Designing an antibody against a gammaproteobacterial peptidase domain

The target is a Peptidase S24/S26A/S26B/S26C domain-containing protein from unclassified Gammaproteobacteria, possibly just one domain of it: MLNLFQVSGVSMMPSYKPRQYVLSFASRNIKKDDVIVFKDSKNEKFIKRVSWVNNEKFKVQSDNKNYPSVILGKVLETKDIIGKVIFKF

The starting antibody Fv, numbered sequentially along its heavy (H:) and light (L:) chains: VH: EVQLVESGGGVVQPGRSLRLSCAASGFTISDLSMHWVRQAPGKGPEWVAVILFDGSNKHSADSVKGRFTISRDNSFNTLYLQMNSLGPEDTAVYYCARESVHDVDDIGLIYLDFWGQGTLVTVSS VL: QSVLTQPPSVSGAPGQRVTISCTGSSSNIGFINVLHWYQQLPGRAPKLLIFDNNRRPSGVPDRFSGSKSGTSASLAITGLQTEDEAYYYCQSADGIPFIVVFGGGTKVTVL

The two are predicted to dock like this:
Amino acid sequence: MLNLFQVSGVSMMPSYKPRQYVLSFASRNIKKDDVIVFKDSKNEKFIKRVSWVNNEKFKVQSDNKNYPSVILGKVLETKDIIGKVIFKF
Amino acid sequence: EVQLVESGGGVVQPGRSLRLSCAASGFTISDLSMHWVRQAPGKGPEWVAVILFDGSNKHSADSVKGRFTISRDNSFNTLYLQMNSLGPEDTAVYYCARESVHDVDDIGLIYLDFWGQGTLVTVSS
Amino acid sequence: QSVLTQPPSVSGAPGQRVTISCTGSSSNIGFINVLHWYQQLPGRAPKLLIFDNNRRPSGVPDRFSGSKSGTSASLAITGLQTEDEAYYYCQSADGIPFIVVFGGGTKVTVL
């Protein structure tokens, strides 16, 4: 299933700019360097690049290196993935 | 108070053109994406077109592609829909609608948080 | 072609609970499908009722609730009132490439 979202933050600049659309494909089969949309336990939604994957766990990085975030240090679970970004516009 | 007021609808013959306007107030139209959605009599809504906040990025439904053009005039805070080569299948109430704005999340959802009251377009021979 | 399917009508007596389903295409893997709901009173424009599956905008009574499981979503109206007689539409943003997609609508009739 495809899902369309708008980028609302700056964490993925310059690759993804605020108010751009991203199209995601619902899949939890991710690899390093995939760009994904996922949620945390507070239902906040993120767009990030996968930096590490092991089974049902992964870590992420921001393309904007000036954007600190506590999520970047966490081991995350693939059950929280909404989808893989396949297109932007 | 947010308001969207559509105008320009009417009865036209097949093959003719019509230009719809949507005057916005209570927000700045260029800060977000704006949409046209139409609703044929007795049917559900059908998405028609979007213009993204940067103004040059535009998309439309396949059923109207090449015939309809969305545009805006930021100085008058107004959205437009140019409709060419109209046929009976284009008969509908046309709404302009505002896309949701989410400034607190990294990713925003796409839904239409405010709609105008619509303008009726009837294509009749 | 709509990818969102709703029943054409549902009915209930005042005070009862009614539910409206919205069913989309399934995924190959379990995922979160985000759906929104609109209410359209006779002769009026649609109005946002529920967003992000289950969130209510300010001014929407708590007798309206949304839920989602897999590729199916439900809007529930508890304590049904005569002013709830309207059409209800679900909506997703999952077209190719940028189609906002609506369900066909469900007429709620209050008996």

All structures and binding outcomes here are predictions, with no experiment behind them.

H:Glu99, in CDR-H3, hydrogen-bonds to the target's Gln6 and Tyr21 and rests against that tyrosine (target residues carry no prefix). Is H:Glu99→Gln predicted to hurt or help binding? It hurts badly, and no reliable binding pose emerges. Glutamine has nearly the same shape, so the carboxylate itself probably matters. The starting design remains the reference, our best so far.

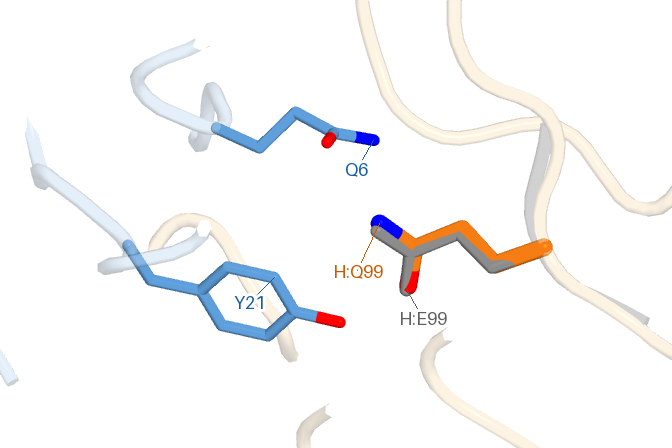
H:Glu99→Gln overlaid on the reference pose near Gln6 and Tyr21, with the old side chain gray, the new one orange and target residues blue. Each close-up shows one of several predicted models, with close polar atoms joined by dashes; the description keeps to bonds found in a majority of the models.

H:Ile107, also in CDR-H3, nestles among Phe5, Gln6, Val7, Val37, Lys45, Phe46 and Ile47, and its backbone hydrogen-bonds to Ser8. Is the interaction likely to be reinforced by H:Ile107→Val? No, it is likely left as is. Valine still reaches Phe5, Val7, Lys45 and Ile47, apparently enough of this largely greasy pocket. The reference keeps isoleucine.

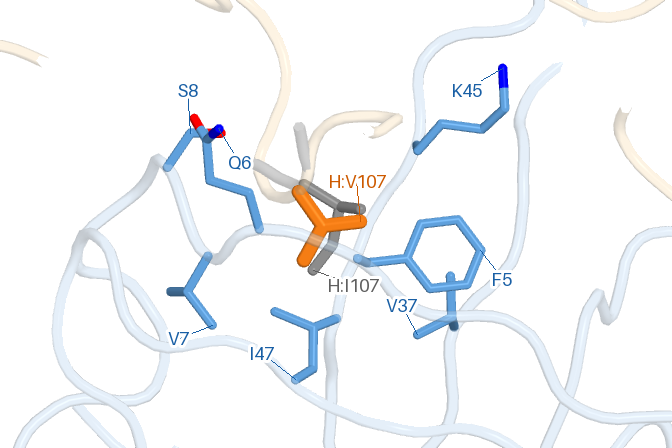
H:Ile107→Val among Phe5, Val7, Val37, Lys45 and Ile47.

H:Asp106 forms a salt bridge with Lys48, hydrogen-bonds to Ser11 and the Ile47 backbone, touches Phe46, and pairs its backbone with Ser8, Gly9 and Lys45. Does H:Asp106→Lys make the modelled binder less effective? Yes, far less, with no dependable pose. Removing the carboxylate probably unravels this network, and a positive charge would suit Lys48 poorly.

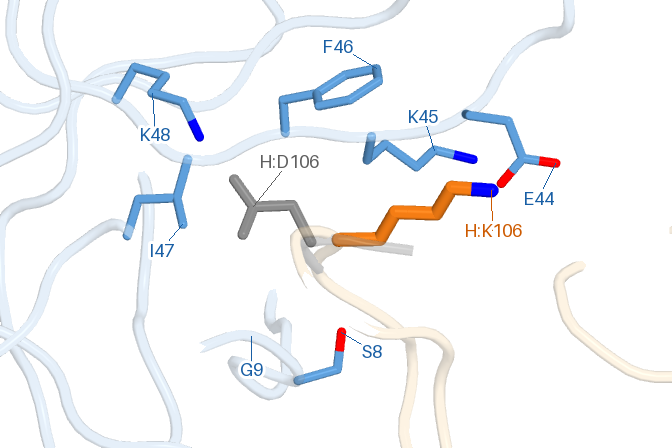
H:Asp106→Lys with Ser8, Gly9, Lys45, Ile47 and Lys48.

L:Val34, in CDR-L1, only grazes Asn3. True or false: the L:Val34→Ile variant and the reference are predicted to bind about equally? False; the variant binds better and becomes the reference. Isoleucine packs against Phe5, so its extra carbon plausibly closes a hydrophobic gap.

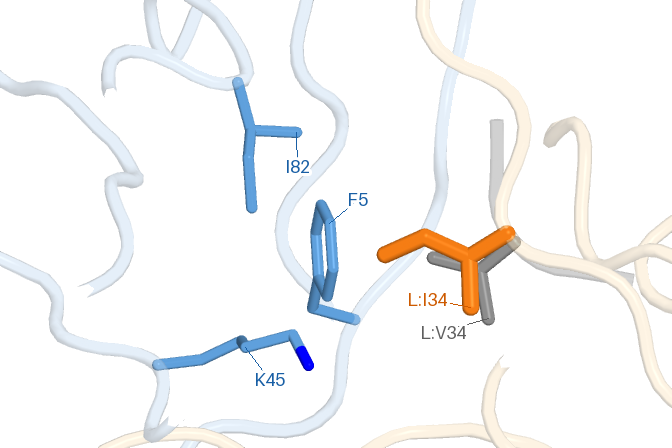
L:Val34→Ile near Phe5, Lys45 and Ile82.

H:Gly108 makes a backbone-to-backbone hydrogen bond with Gln6. Would an H:Gly108→Met variant be expected to lose grip? Yes, its grip would loosen. Yet the backbone bond survives, methionine touches Gln6 and Ser8, and H:Ser33 gains a bond to Gln6. The contacts don't explain the loss, though a long side chain may fit awkwardly here.

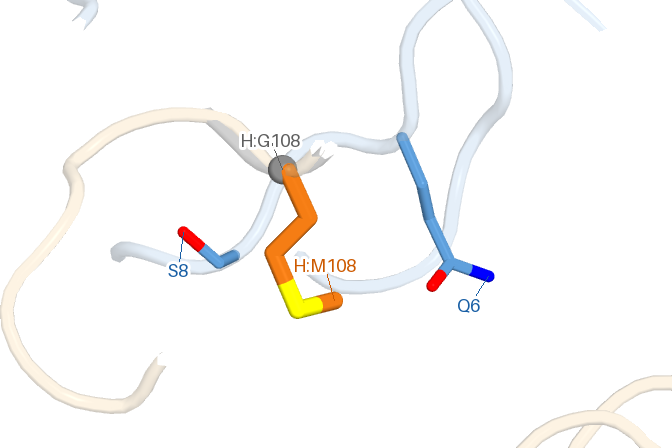
H:Gly108→Met beside Gln6 and Ser8.

In the current reference, H:Ile107 contacts Phe5, Val37, Lys45, Phe46 and Ile47 and bonds to Ser8. Does H:Ile107→Val hurt or help predicted binding on this background? Neither. Valine gives up Val37 and Phe46 but holds the rest, while H:Asp106 gains a backbone bond with Lys45. The reference stands.

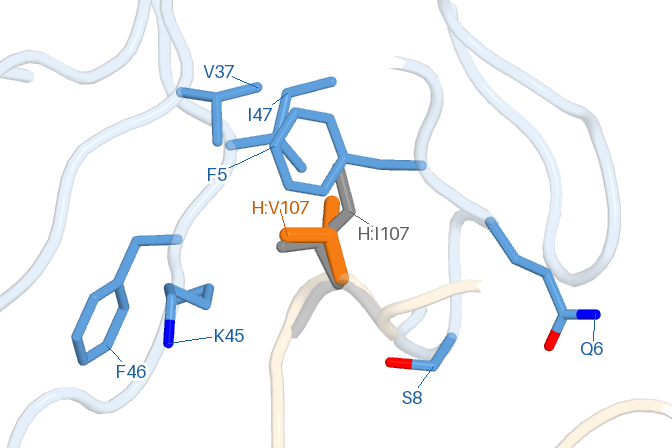
H:Ile107→Val with Phe5, Ser8, Val37, Lys45 and Ile47.

H:Glu99 bonds to Gln6 and Tyr21, while L:Ala93, in CDR-L3, pairs its backbone with Leu4. Is the interaction likely to be reinforced by H:Glu99→Gln together with L:Ala93→Thr? No, it is likely undermined severely, leaving no trustworthy pose. The glutamine did as much alone, so this says little about the threonine.

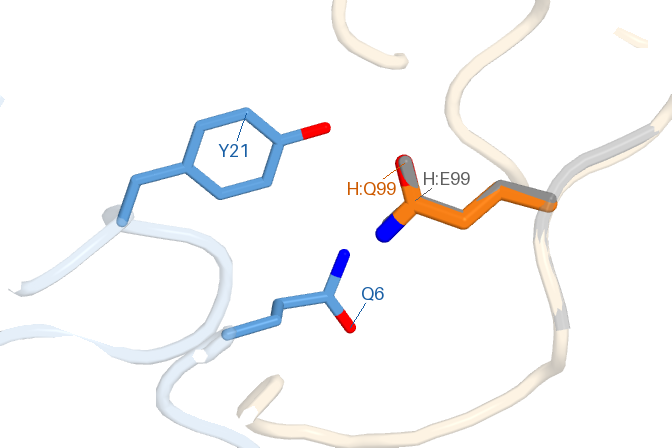
H:Glu99→Gln overlaid on the reference pose near Gln6 and Tyr21.

H:Asp106 engages Ser8, Gly9, Ser11, Phe46, Ile47 and Lys48. Does H:Asp106→Leu render the binder less effective in the prediction? Yes, much less, and the model cannot place it confidently. Leucine is similar in size but offers no charge or side-chain hydrogen bonds. Since lysine also fares badly, losing the acid looks like the common cause.

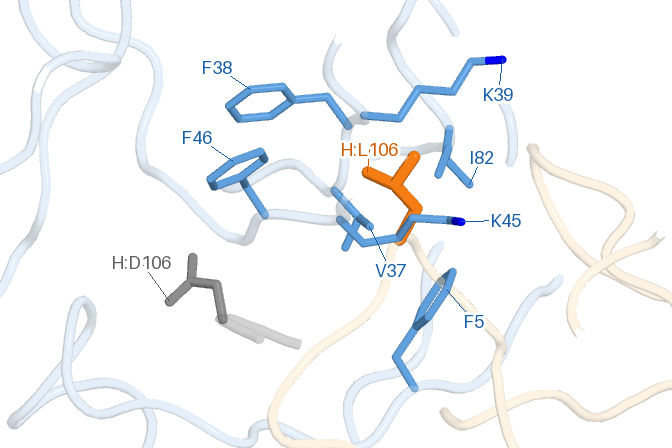
H:Asp106→Leu overlaid on the reference pose, with Phe5, Val37, Lys45 and Phe46.

H:Ser33, in CDR-H1, lightly brushes Gln6 and Tyr21. True or false: H:Ser33→Asn leaves predicted binding about equal to the reference's? True. Asparagine hydrogen-bonds to the Arg19 backbone, H:Ser100 gains a backbone bond to Gln6, and H:Leu109 meets Lys45. New polar bonds may only repay the cost of displacing water. Serine stays.

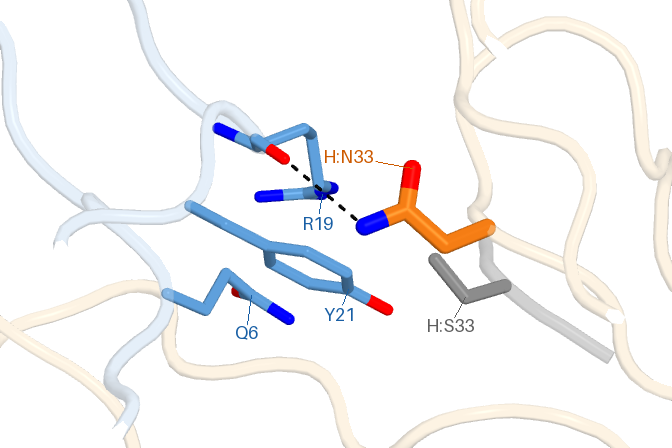
H:Ser33→Asn near Gln6, Arg19 and Tyr21.

H:Ile107 fills the pocket lined by Phe5, Val37, Lys45, Phe46 and Ile47. Would H:Ile107→Gln cost the binder grip in the model? Yes, its grip would loosen drastically, with no convincing pose. Valine is tolerated, so the likely problem is burying a polar amide among nonpolar surfaces.

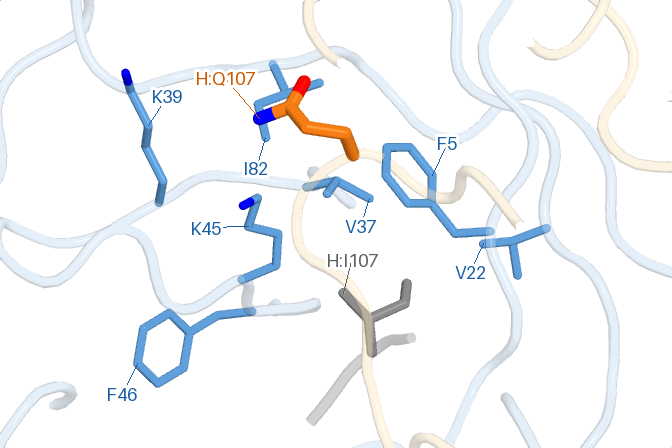
H:Ile107→Gln overlaid on the reference pose, with Phe5, Val37, Lys45 and Phe46.

H:Val104, in CDR-H3, has no lasting contact with the target. Does H:Val104→Asp hurt or help computed binding? It helps, and the variant becomes the reference. The aspartate makes no lasting contact either, but H:Asp103 gains a salt bridge with Arg19, H:Gly108 gains a backbone bond to Ser8, and H:Asp105 no longer sits close to the like-charged Glu44. The benefit seems indirect, perhaps through the loop's shape.

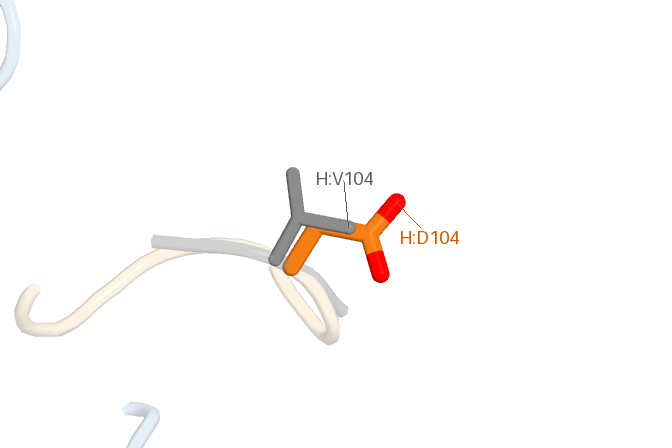
H:Val104→Asp, with no target residue close enough to draw.

In CDR-H2, H:Leu52 leans on Tyr21 and H:Asn57 skims Phe89. Is the interaction likely to be reinforced by H:Leu52→Phe with H:Asn57→Lys? Yes, likely reinforced, and both enter the reference. Phenylalanine contacts Tyr21 and Phe89, while lysine still only skims Phe89. H:Ser33 now bonds to Tyr21, L:Ala93 packs against Leu4, and L:Ile96 meets Leu2. Gone are the H:Glu99 bond to Gln6 and the recently gained H:Asp103 and H:Gly108 links. Aromatic packing is a plausible explanation, but neither substitution is tested alone.

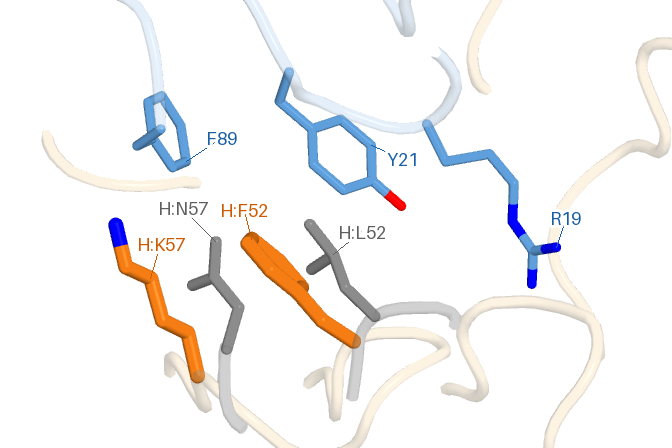
H:Leu52→Phe and H:Asn57→Lys near Arg19, Tyr21 and Phe89.

L:Gly95, in CDR-L3, sits at the fringe of Leu2 and Leu23. Does L:Gly95→Ala make the binder less effective, as modelled? Yes, less effective. Alanine makes no firmer contact, while L:Phe31 loses Ala26 and Arg28, and L:Asp94 loses Leu2. Glycine may allow a backbone turn that positions these light-chain loops.

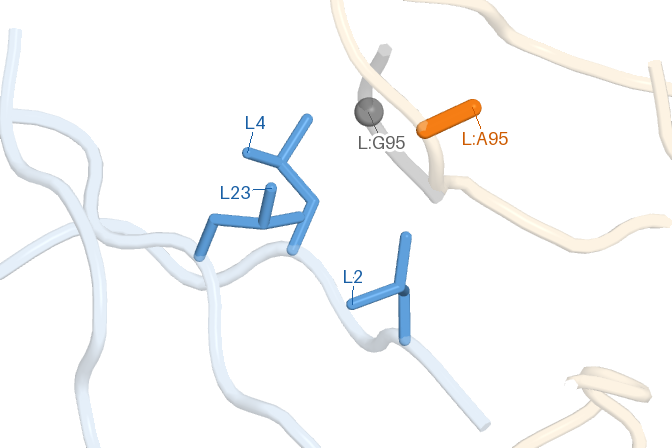
L:Gly95→Ala near Leu2, Leu4 and Leu23.

H:Ile107 occupies the Phe5 pocket, and H:Gly108 pairs with the Gln6 backbone. True or false: a variant with H:Ile107→Val and H:Gly108→Thr is expected to bind about as well as the reference? True, about equally, so neither is adopted. Valine touches Phe5, Gln6, Lys45 and Ile47, while threonine preserves the backbone pairing and hydrogen-bonds to Ser8. At least beside valine, a small polar side chain seems acceptable where methionine was costly.

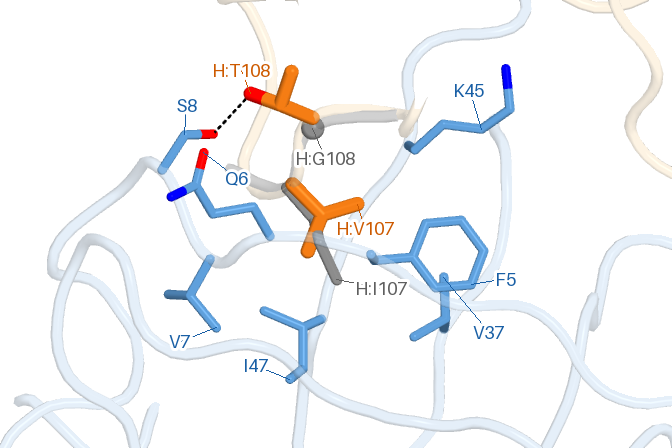
H:Ile107→Val and H:Gly108→Thr with Phe5, Gln6, Ser8, Lys45 and Ile47.

H:Ile107 still reaches Phe5, Val37, Lys45, Phe46 and Ile47. Would H:Ile107→Val alone be predicted to loosen this reference's grip? No, its grip stays about the same. Valine again lets go of Val37 and Phe46, suggesting those contacts add little, and L:Asn33 picks up Met1. Isoleucine stays.

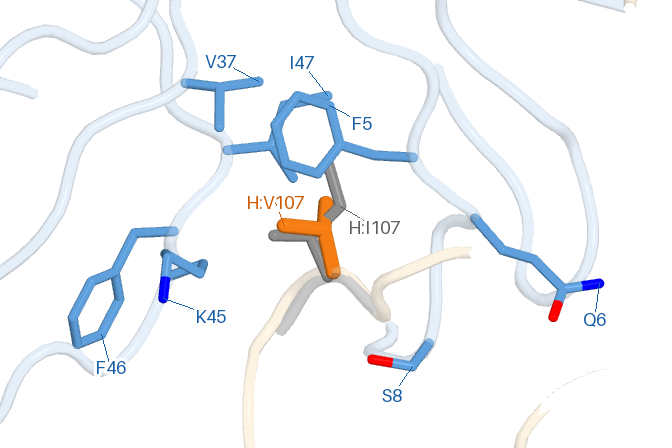
H:Ile107→Val with Phe5, Val37, Lys45, Phe46 and Ile47.

H:Ser33 and H:Glu99 both hydrogen-bond to Tyr21, and the glutamate also packs against it. Does H:Ser33→Thr with H:Glu99→Val hurt or help predicted binding? It hurts greatly. Both new residues hardly reach Tyr21, and light-chain packing with Arg28, Leu4 and Leu2 is lost. The earlier glutamine result makes the missing glutamate the prime suspect, though threonine may contribute.

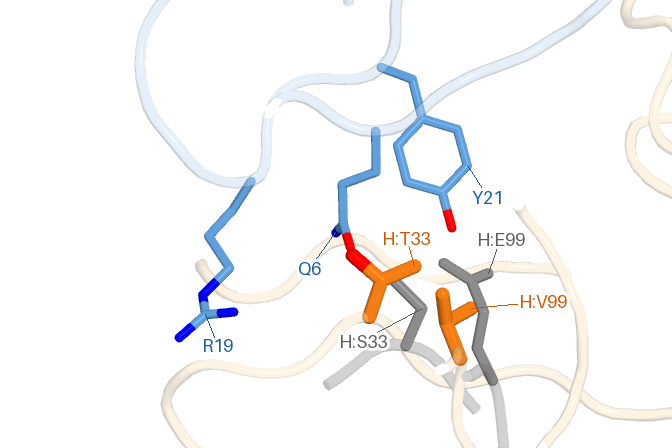
H:Ser33→Thr and H:Glu99→Val near Gln6, Arg19 and Tyr21.

H:Asp105 bonds through its backbone to Ser8 and Gly9, and H:Asp106 anchors the network around Ser11, Ile47 and Lys48. Is the interaction likely to be reinforced by H:Asp105→Ser with H:Asp106→Met? No, it is likely badly undermined, with no credible pose. This fits the other replacements of H:Asp106, and the serine's own effect cannot be separated.

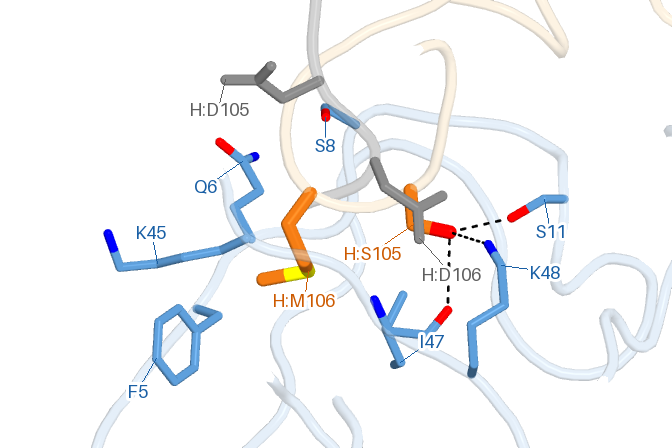
H:Asp105→Ser and H:Asp106→Met with Ser8, Ser11, Lys45, Ile47 and Lys48.

The best design carries L:Val34→Ile, H:Val104→Asp, H:Leu52→Phe and H:Asn57→Lys. It has a confidently modelled interface and is predicted to bind far better than the start.

Its sequence: VH: EVQLVESGGGVVQPGRSLRLSCAASGFTISDLSMHWVRQAPGKGPEWVAVIFFDGSKKHSADSVKGRFTISRDNSFNTLYLQMNSLGPEDTAVYYCARESVHDDDDIGLIYLDFWGQGTLVTVSS VL: QSVLTQPPSVSGAPGQRVTISCTGSSSNIGFINILHWYQQLPGRAPKLLIFDNNRRPSGVPDRFSGSKSGTSASLAITGLQTEDEAYYYCQSADGIPFIVVFGGGTKVTVL

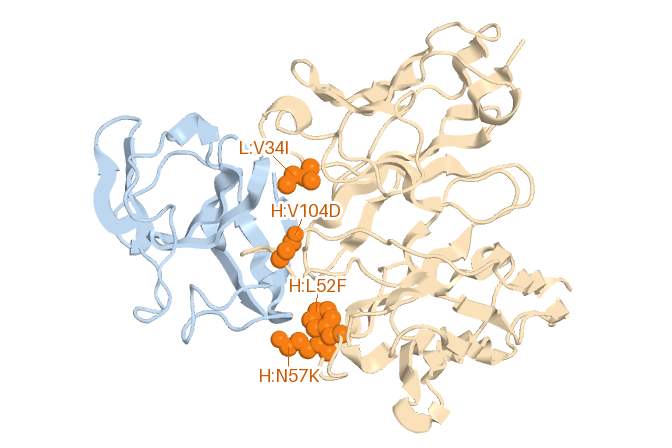
The final complex, with the target pale blue, the binder pale orange and the changed side chains as orange spheres.

The predictions favor an interface built on CDR-H3. Keep aspartate at H:106, facing Ser11 and Lys48, and glutamate at H:99, facing Tyr21. H:107 wants a branched hydrophobic side chain against Phe5 and Ile47, with isoleucine and valine serving equally. H:108 should stay small as its backbone pairs with Gln6.

Around that core, the models favor isoleucine at L:34 against Phe5 and aspartate at H:104, outside direct contact. They also favor phenylalanine at H:52, reaching Tyr21 and Phe89, together with lysine at H:57. They disfavor replacing either anchoring acid, putting a polar amide at H:107, adding methionine at H:108, or giving L:Gly95 even a methyl group. Extra contacts alone are no guarantee of better predicted binding.